Scientist: What catches my eye on this target, a 3D domain-containing protein from candidate-phyla bacteria, is a methionine in a loop, with a leucine and a proline right behind it. Here are the two chains we start from.

Target sequence: MVAVSNPAEPVSFKKLKVIITGYSSTSWQTDNTPFITASGKYVEDGFVANNMLPFGTRVRIPELYGDKIFVVEDRMNSKKGYYHIDVWFEDYHQAKDFGAKITYIEVLEG

Starting binder: NEELEMIRQAAEFARERLRELIERLRRLLEDGDASPNEIRSVIENILFYIQVIIELEEAEEEAEQQ

Structure prediction before any mutation:
């Protein structure tokens, strides 16, 4: 039985094409707790929203953010959220200026 | 149609995840030492991906009518 993970092993990933946008906690959420994500955590830099990936899933966005690790901790109020990543920004104007792009993400396996 | 391609890609990803989870569950049931919490977690993830697949197949059907 293999119960111990090997340290320092390369991370494998699956690659997905997505629509990517930005959001902030003050402009696009309609619930009563704008800073608490759907996973129940206080939102912070590196969180993303998506409807297909389980909470805690780690992703990279190599074309835009290189090696930076994001974590899925939120959901979207859109049926398109299964192929859409919404990146949280503290600053409303950064979220707005981010726009909408199509890019690849790497869904880290682990 | 780029959106249709993304829907199909997401659906295939979800189907692959579901297949992996079903195989994981099968192995856990064969292993007499599997914990109830681990079995429950796998079952919850299976149900999650079944719902994802249903929604994506509906989205795929809608997009194909474009």
């Amino acid at each position: 039985m293999v119960a111990v993970s090997n340290p320092a092993e390369p991370v494998s990933f699956k690659k997905l094409k997505v629509i990517i946008t930005g959001y902030s906690s003050t402009s696009w959420q309609t619930d009563n707790t704008p800073f608490i994500t759907a996973s129940g955590k206080y939102v912070e830099d590196g969180f993303v929203a998506n409807n297909m990936l389980p909470f805690g899933t780690r992703v990279r966005i190599p074309e835009l953010y290189g090696d930076k690790i994001f974590v899925v901790e939120d959901r979207m109020n859109s049926k398109k959220g299964y192929y859409h990543i919404d990146v949280w920004f503290e600053d409303y104007h950064q979220a707005k200026d981010f726009g909408a792009k199509i890019t690849y993400i790497e869904v880290l396996e682990g | 149609n780029e959106e249709l391609e993304m829907i199909r890609q997401a659906a295939e990803f979800a189907r692959e995840r579901l297949r992996e989870l079903i195989e994981r569950l099968r192995r856990l049931l064969e292993d007499g030492d599997a914990s109830p919490n681990e079995i429950r977690s796998v079952i919850e993830n299976i149900l999650f991906y079944i719902q994802v697949i249903i929604e994506l197949e509906e989205a795929e059907e809608e997009a194909e009518q474009q």

Colleague: That methionine is the target's M52, followed by L53 and P54. Around it lie the target's Y82 and Y83 on a helix, and strands carrying K14, L16, K17, V18 and I19. So the site mixes oily and aromatic surface with lysines. The binder is a 66-residue minibinder that uses two helices. On helix 1, M6, I7 and F13 pack on the target, E3 hydrogen-bonds to Y83, and E2, E16 and E20 pair with lysines. On helix 2, F48, Y49, V52 and L56 pack around M52, P54 and Y82, while E55 pairs with K79. The structures and the binding outcomes alike are computed estimates, not measurements, and only experiments could confirm them.

Scientist: The first step combines three mutations: E2Y and F13E on helix 1, and E55Y on helix 2. How should this variant be ranked against the starting design in binding the target?

Colleague: Far below it, by prediction, so the start remains the best design so far. E2 and E55 had salt bridges with the target's K17 and K79, and F13 packed on K14, L16, M52 and L53. With the mutations, the model finds no binding pose it can trust. One likely factor is F13E, which puts a charge where an aromatic ring met mostly oily side chains, but the three changes can't be separated.

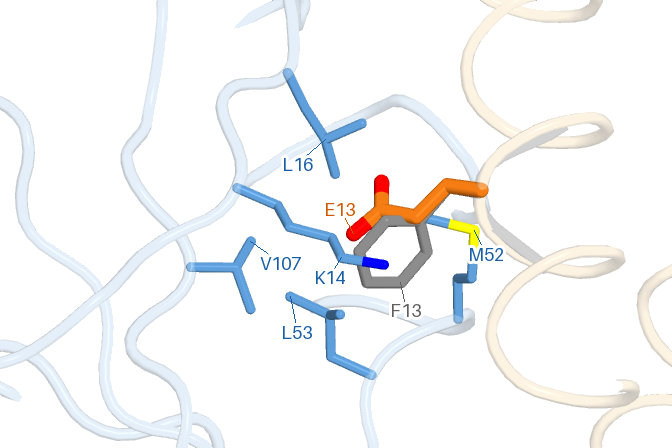
F13E in close-up, modelled onto the earlier design's pose, with the old side chain gray, the new one orange and the target's K14, L16, M52, L53 and V107 blue. Dashes in these pictures mark polar contacts in a single prediction; the text goes by what most predictions agree on, which may be fewer bonds.

Scientist: The next step goes back to the start and makes E2D, R17N and F48V. Classify the effect on interface affinity: enhancing, neutral or detrimental?

Colleague: Strongly detrimental, as predicted, and the start is kept. E2D retains the negative charge that faces K17, but on a shorter side chain. R17 made only marginal contact with the target's V107 and E109. F48 packed on M52, L53, P54 and R75. Again no reliable pose emerges. Valine's smaller side chain may cover that loop poorly, though the blame can't be assigned to one mutation.

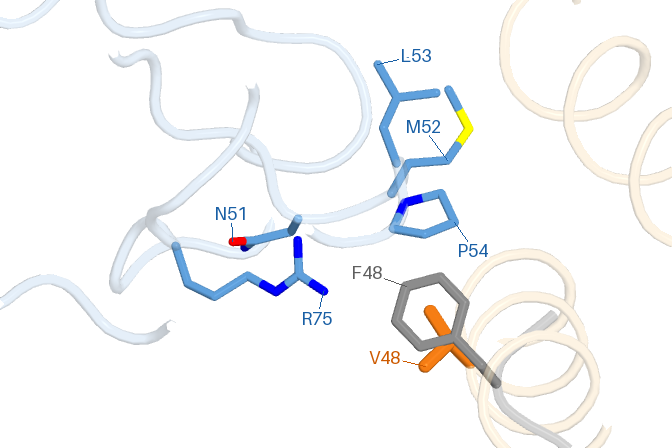
F48V in close-up, with the target's N51, M52, L53, P54 and R75.

Scientist: Now Q9D, A10L and F48W together, still on the start. Tell me plainly whether they help or harm the binder's binding.

Colleague: They harm it, the prediction says, and the start stays in place. D9 loses Q9's packing and hydrogen bond to K17, keeping a slight touch on L16. L10 gains packing on L16, M52 and Y83, where A10 had hardly any contact. W48 still packs on M52, P54 and R75, and its side chain hydrogen-bonds to the backbone of M52. E16 also adds packing on K14. Several contacts are gained, then, without a better result. Perhaps the added bulk fits badly, but the contacts don't settle it.

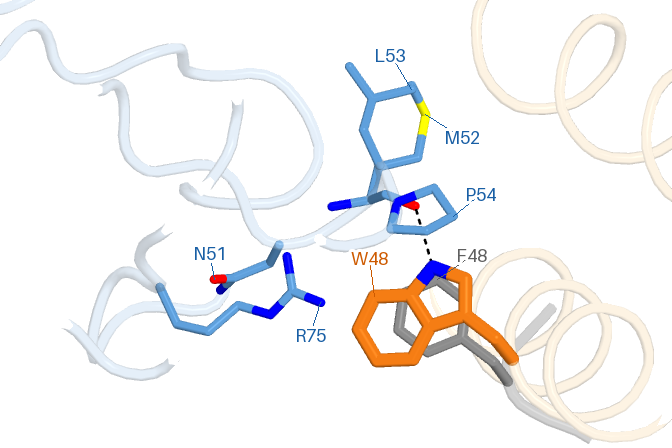
F48W in close-up, with the target's N51, M52, L53, P54 and R75.

Scientist: L56F is a single mutation on helix 2, again on the start. Might this variant be expected to bind the target more poorly?

Colleague: Yes, much poorer binding is expected, and the start is still the best design so far. L56 packed on the target's Y82, and F56 packs on both Y82 and M52. The extra contact doesn't explain the drop. A larger, rigid ring may simply crowd this spot.

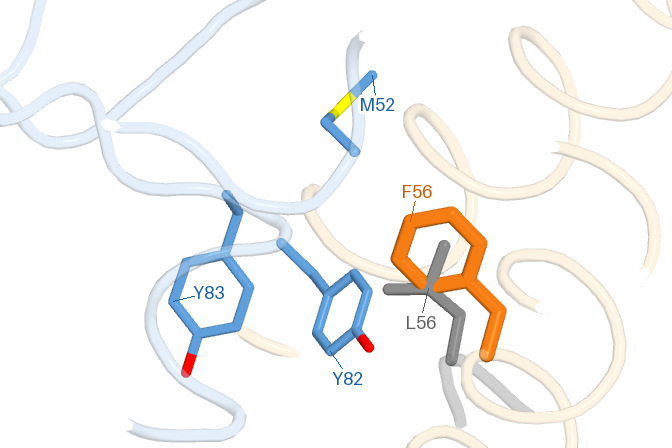
L56F in close-up, with the target's M52, Y82 and Y83.

Scientist: Near the start of helix 1, the step is E3W. With respect to the target, is this variant predicted to be an improvement on the best design so far?

Colleague: No, it is predicted to be a step backward, and the start is retained. E3 both packed on the target's Y83 and hydrogen-bonded to it. W3 keeps the packing and loses the hydrogen bond. That suggests aromatic surface alone doesn't replace the polar contact.

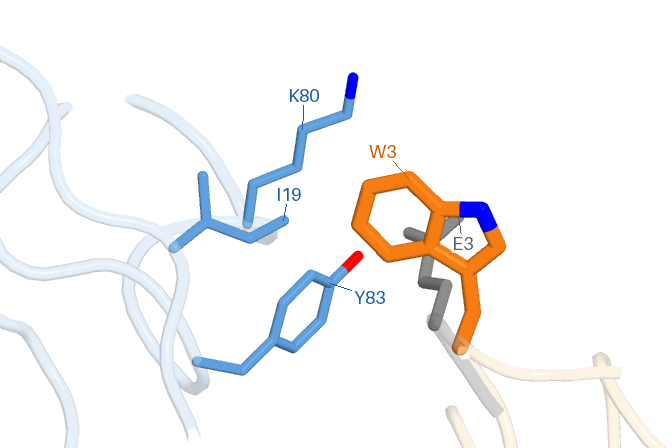
E3W in close-up, with the target's I19, K80 and Y83.

Scientist: V52A trims a helix 2 side chain that packs on the target's M52 and Y82. What does it do to affinity for the target?

Colleague: It leaves predicted affinity about where it was, so the start isn't replaced. A52 still packs on Y82 but loses M52. The likely reading is that a small nonpolar residue is enough here.

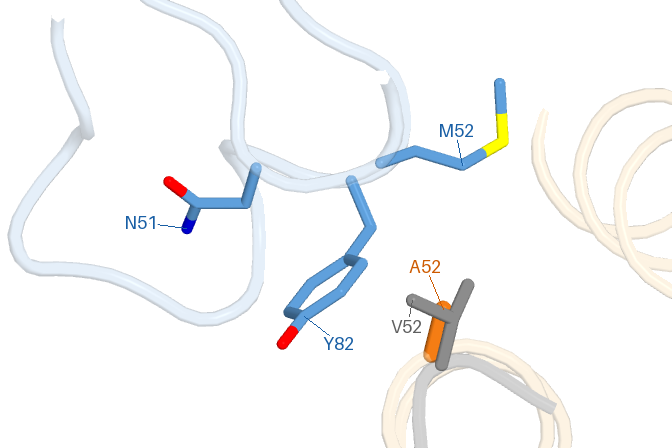
V52A in close-up, with the target's N51, M52 and Y82.

Scientist: M6I swaps one oily side chain for another on helix 1. How should it be ranked against the best design so far?

Colleague: Far above it, by prediction, so M6I is carried forward. I6 keeps packing on the target's K17, I19, Y83 and I102, though M6's contact with V18 goes. Elsewhere, Q9 loses its contacts with L16 and K17, and L56 gains packing on M52. The contact list doesn't account for so large a gain. Isoleucine's stiffer, branched shape may suit this nonpolar spot better.

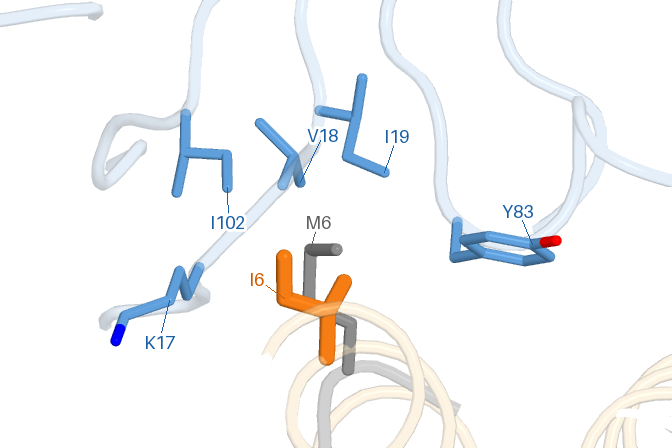
M6I in close-up, with the target's K17, V18, I19, Y83 and I102.

Scientist: With I6 in place, A10D comes next. Classify its effect on interface affinity: enhancing, neutral or detrimental?

Colleague: Detrimental, and by a wide margin in the prediction; the M6I design stays. A10 made slight contact with the target's L16, M52, Y82 and Y83. With D10, the model no longer gives a pose worth trusting. A charge beside these largely oily and aromatic side chains is a plausible cause.

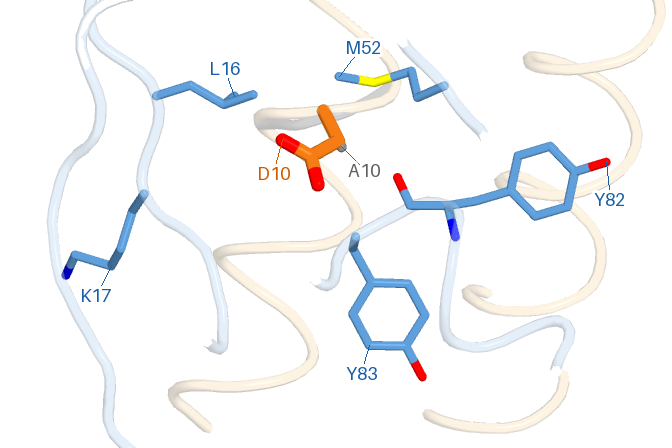
A10D in close-up, modelled onto the earlier design's pose, with the target's L16, K17, M52, Y82 and Y83.

Scientist: F48H replaces an aromatic residue facing the M52 loop with a more polar ring. Does it help or harm the binder's binding?

Colleague: It helps, according to the prediction, and H48 joins I6 in the best design so far. F48 packed on M52, L53, P54 and R75. H48 gives up that packing, and its side chain hydrogen-bonds to the backbone of M52. There are costs too: L56 loses M52, and the binder's R17 comes near the target's K14, a like charge. The hydrogen bond may pay for the lost packing. It is no guarantee, since W48 made one as well, in a combination that fell short.

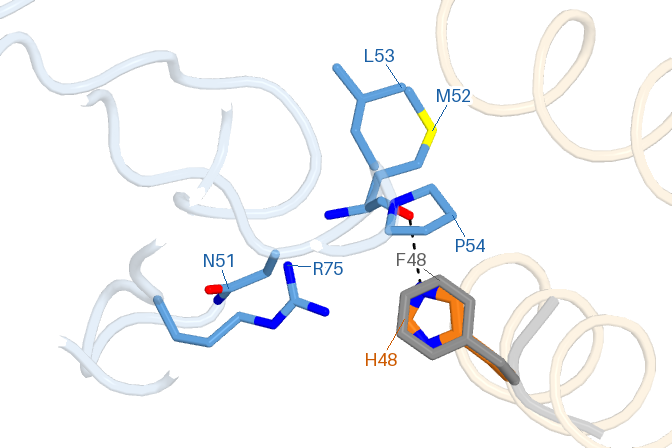
F48H in close-up, with the target's N51, M52, L53, P54 and R75.

Scientist: Further along helix 2, E58 now pairs with the target's K79. The step is E58Y. Might this variant be expected to bind more poorly?

Colleague: Yes, poorer binding is predicted, and the design with I6 and H48 is kept. Y58 has no steady contact with the target, and the salt bridge from E55 to K79 disappears as well. E16 gains packing on K14. Losing negative charge near a lysine is the simplest explanation.

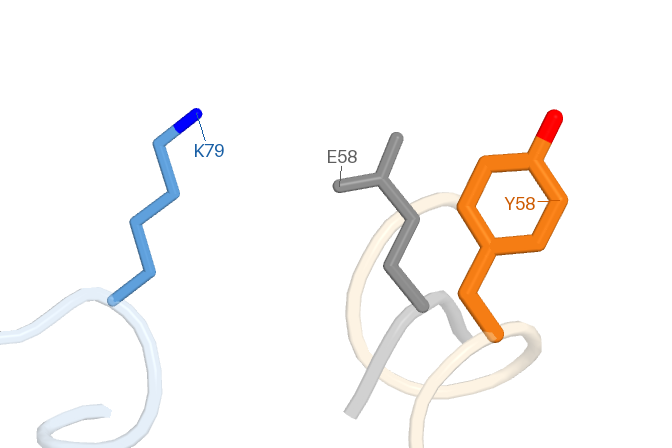
E58Y in close-up, with the target's K79.

Scientist: Three helix 2 mutations come together here: N45L, V52A and E55M. Is this variant predicted to be an improvement on the best design so far?

Colleague: Yes, an improvement is predicted, and all three are carried forward. L45 packs on P54, which N45 hardly met. A52 keeps V52's contacts with M52 and Y82. M55 packs on K79 and Y82, without E55's salt bridge. Elsewhere, E2 pairs with K17, and A14 and H48 pack on M52, while E20 loses its salt bridge with K14. More nonpolar surface against P54 and Y82 may help. V52A was neutral by itself in the starting design, but this step can't divide the credit.

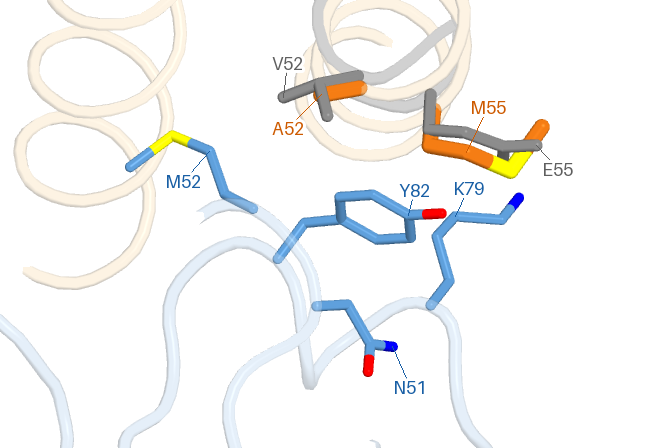
V52A and E55M in close-up, with the target's N51, M52, K79 and Y82.

Scientist: F13 now packs on the target's K14, L16, M52, L53 and V107. What does F13Y do to affinity for the target?

Colleague: It leaves it essentially alone, by prediction, so F13 stays. Y13 still packs on K14, M52 and L53, but L16 and V107 drop out. A14 also loses M52, and R17 loses a salt bridge with E109. Keeping an aromatic ring probably preserves most of what matters here.

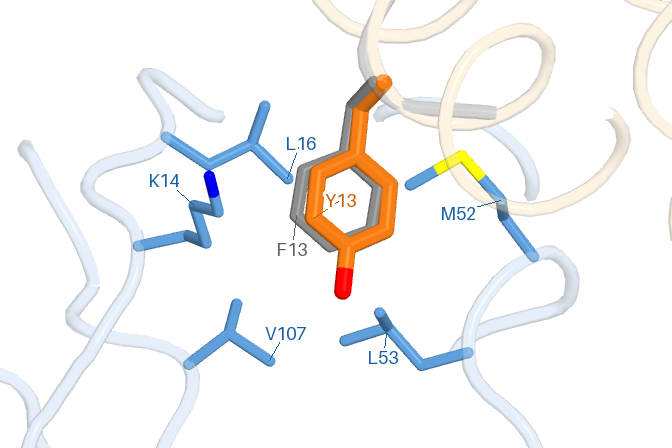
F13Y in close-up, with the target's K14, L16, M52, L53 and V107.

Scientist: F13Y returns in the next step, joined by E44M and M55E, the last restoring the starting residue. How should this variant be ranked against the best design so far?

Colleague: Level with it, the prediction says, so nothing is carried forward. Y13 loses only V107 this time. Position 44 has no steady target contact before or after. E55 packs on K79 and Y82 just as M55 did, while A14 loses M52 and A59 loses K79. An aromatic ring again seems sufficient at 13, although small opposing effects could be hidden in the mixture.

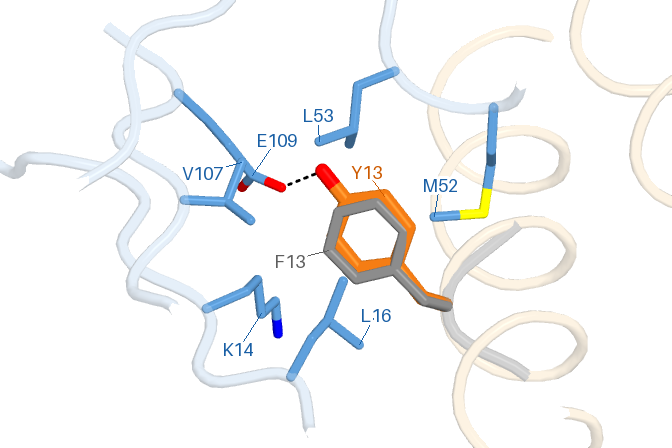
F13Y in close-up, from the variant that also carries E44M and M55E, with the target's K14, L16, M52, L53, V107 and E109.

Scientist: Q9K puts a positive charge on helix 1. Classify its effect on interface affinity: enhancing, neutral or detrimental?

Colleague: Neutral, as predicted, and Q9 is kept. Q9 had only marginal contact with the target's L16 and K17, and K9 retains just the touch on L16. E20 regains its salt bridge with K14. With so little contact at stake, a small effect is unsurprising.

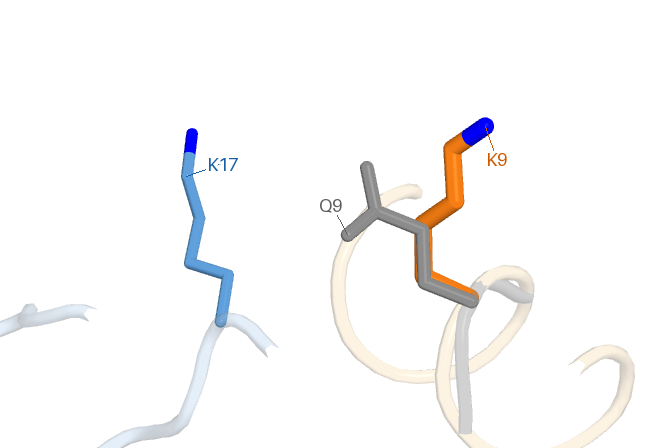
Q9K in close-up, with the target's K17.

Scientist: A52I enlarges the small residue that faces the target's M52 and Y82. Does it help or harm the binder's binding?

Colleague: It harms it badly, in the prediction, and A52 stays. I52 packs on the same two residues. Q9 gains packing on K17, and E20 pairs with K14. But E2 loses its salt bridge with K17, and A14 and H48 both lose M52. The larger side chain may be pushing neighboring contacts out of place.

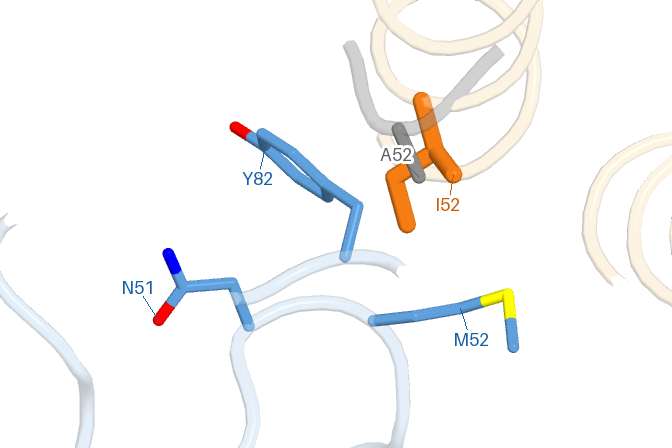
A52I in close-up, with the target's N51, M52 and Y82.

Scientist: On helix 1, A14 packs on the target's M52. The step is A14K. Might this variant be expected to bind more poorly?

Colleague: Yes, far more poorly, and the best design so far is unchanged. With K14 in the binder, the model gives no dependable pose. A long, charged side chain is probably a poor partner for the nonpolar M52.

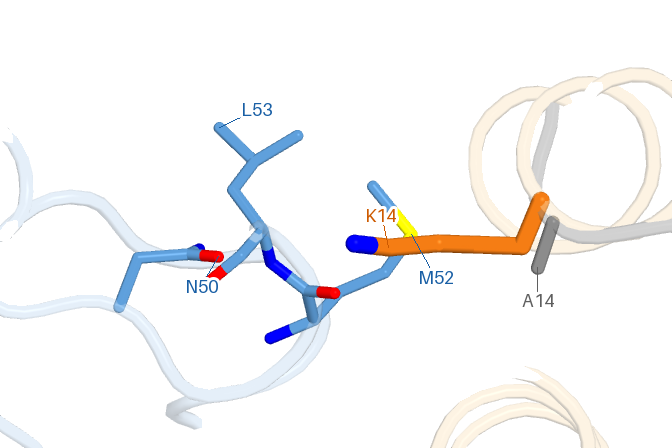
A14K in close-up, modelled onto the earlier design's pose, with the target's N50, M52 and L53.

Scientist: So which design comes out on top overall?

Colleague: The one carrying M6I, F48H, N45L, V52A and E55M. It is predicted to bind far better than the start, with a confident modelled interface.

Final design: NEELEIIRQAAEFARERLRELIERLRRLLEDGDASPNEIRSVIELILHYIQAIIMLEEAEEEAEQQ

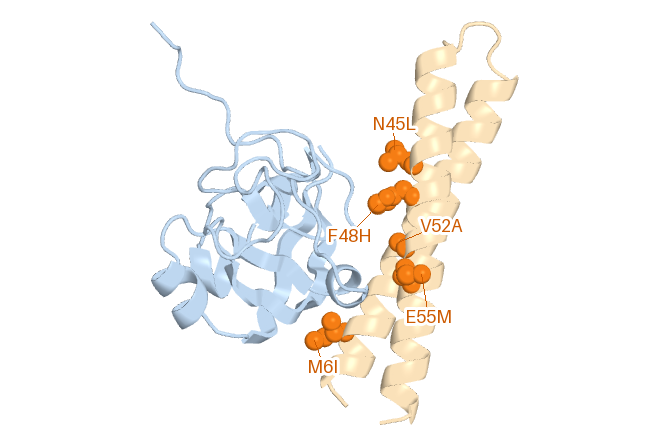
The whole final complex, with the target pale blue, the binder pale orange and the side chains that differ from the start shown as orange spheres.

Scientist: What does this target want from a binder, then?

Colleague: On helix 1, the predictions favor isoleucine at 6, against K17, I19, Y83 and I102, and an aromatic residue at 13, where phenylalanine and tyrosine score alike. They favor glutamate over tryptophan at 3, where it hydrogen-bonds to Y83. Positions 10 and 14 look best as alanine: aspartate at 10 and lysine at 14 are both predicted to be very damaging. Position 9 matters less, since lysine is tolerated there.

On helix 2, histidine is favored at 48, beside the M52 loop. Position 52 should stay small: alanine and valine rank alike in the starting design, but isoleucine in place of alanine is costly later. Leucine beats phenylalanine at 56, and glutamate beats tyrosine at 58, near K79. Leucine at 45 and methionine at 55 belong to a helpful combination, so their separate value is unproven, and glutamate at 55 may do as well.

Acidic residues at 2 and 16 suit K17 and K14, but neither has been tested alone. The main things to avoid are charge against the oily patch around M52 and extra bulk where the helices sit close to it. A longer contact list is no safe guide either: L56F gains a contact and is still predicted to bind far worse.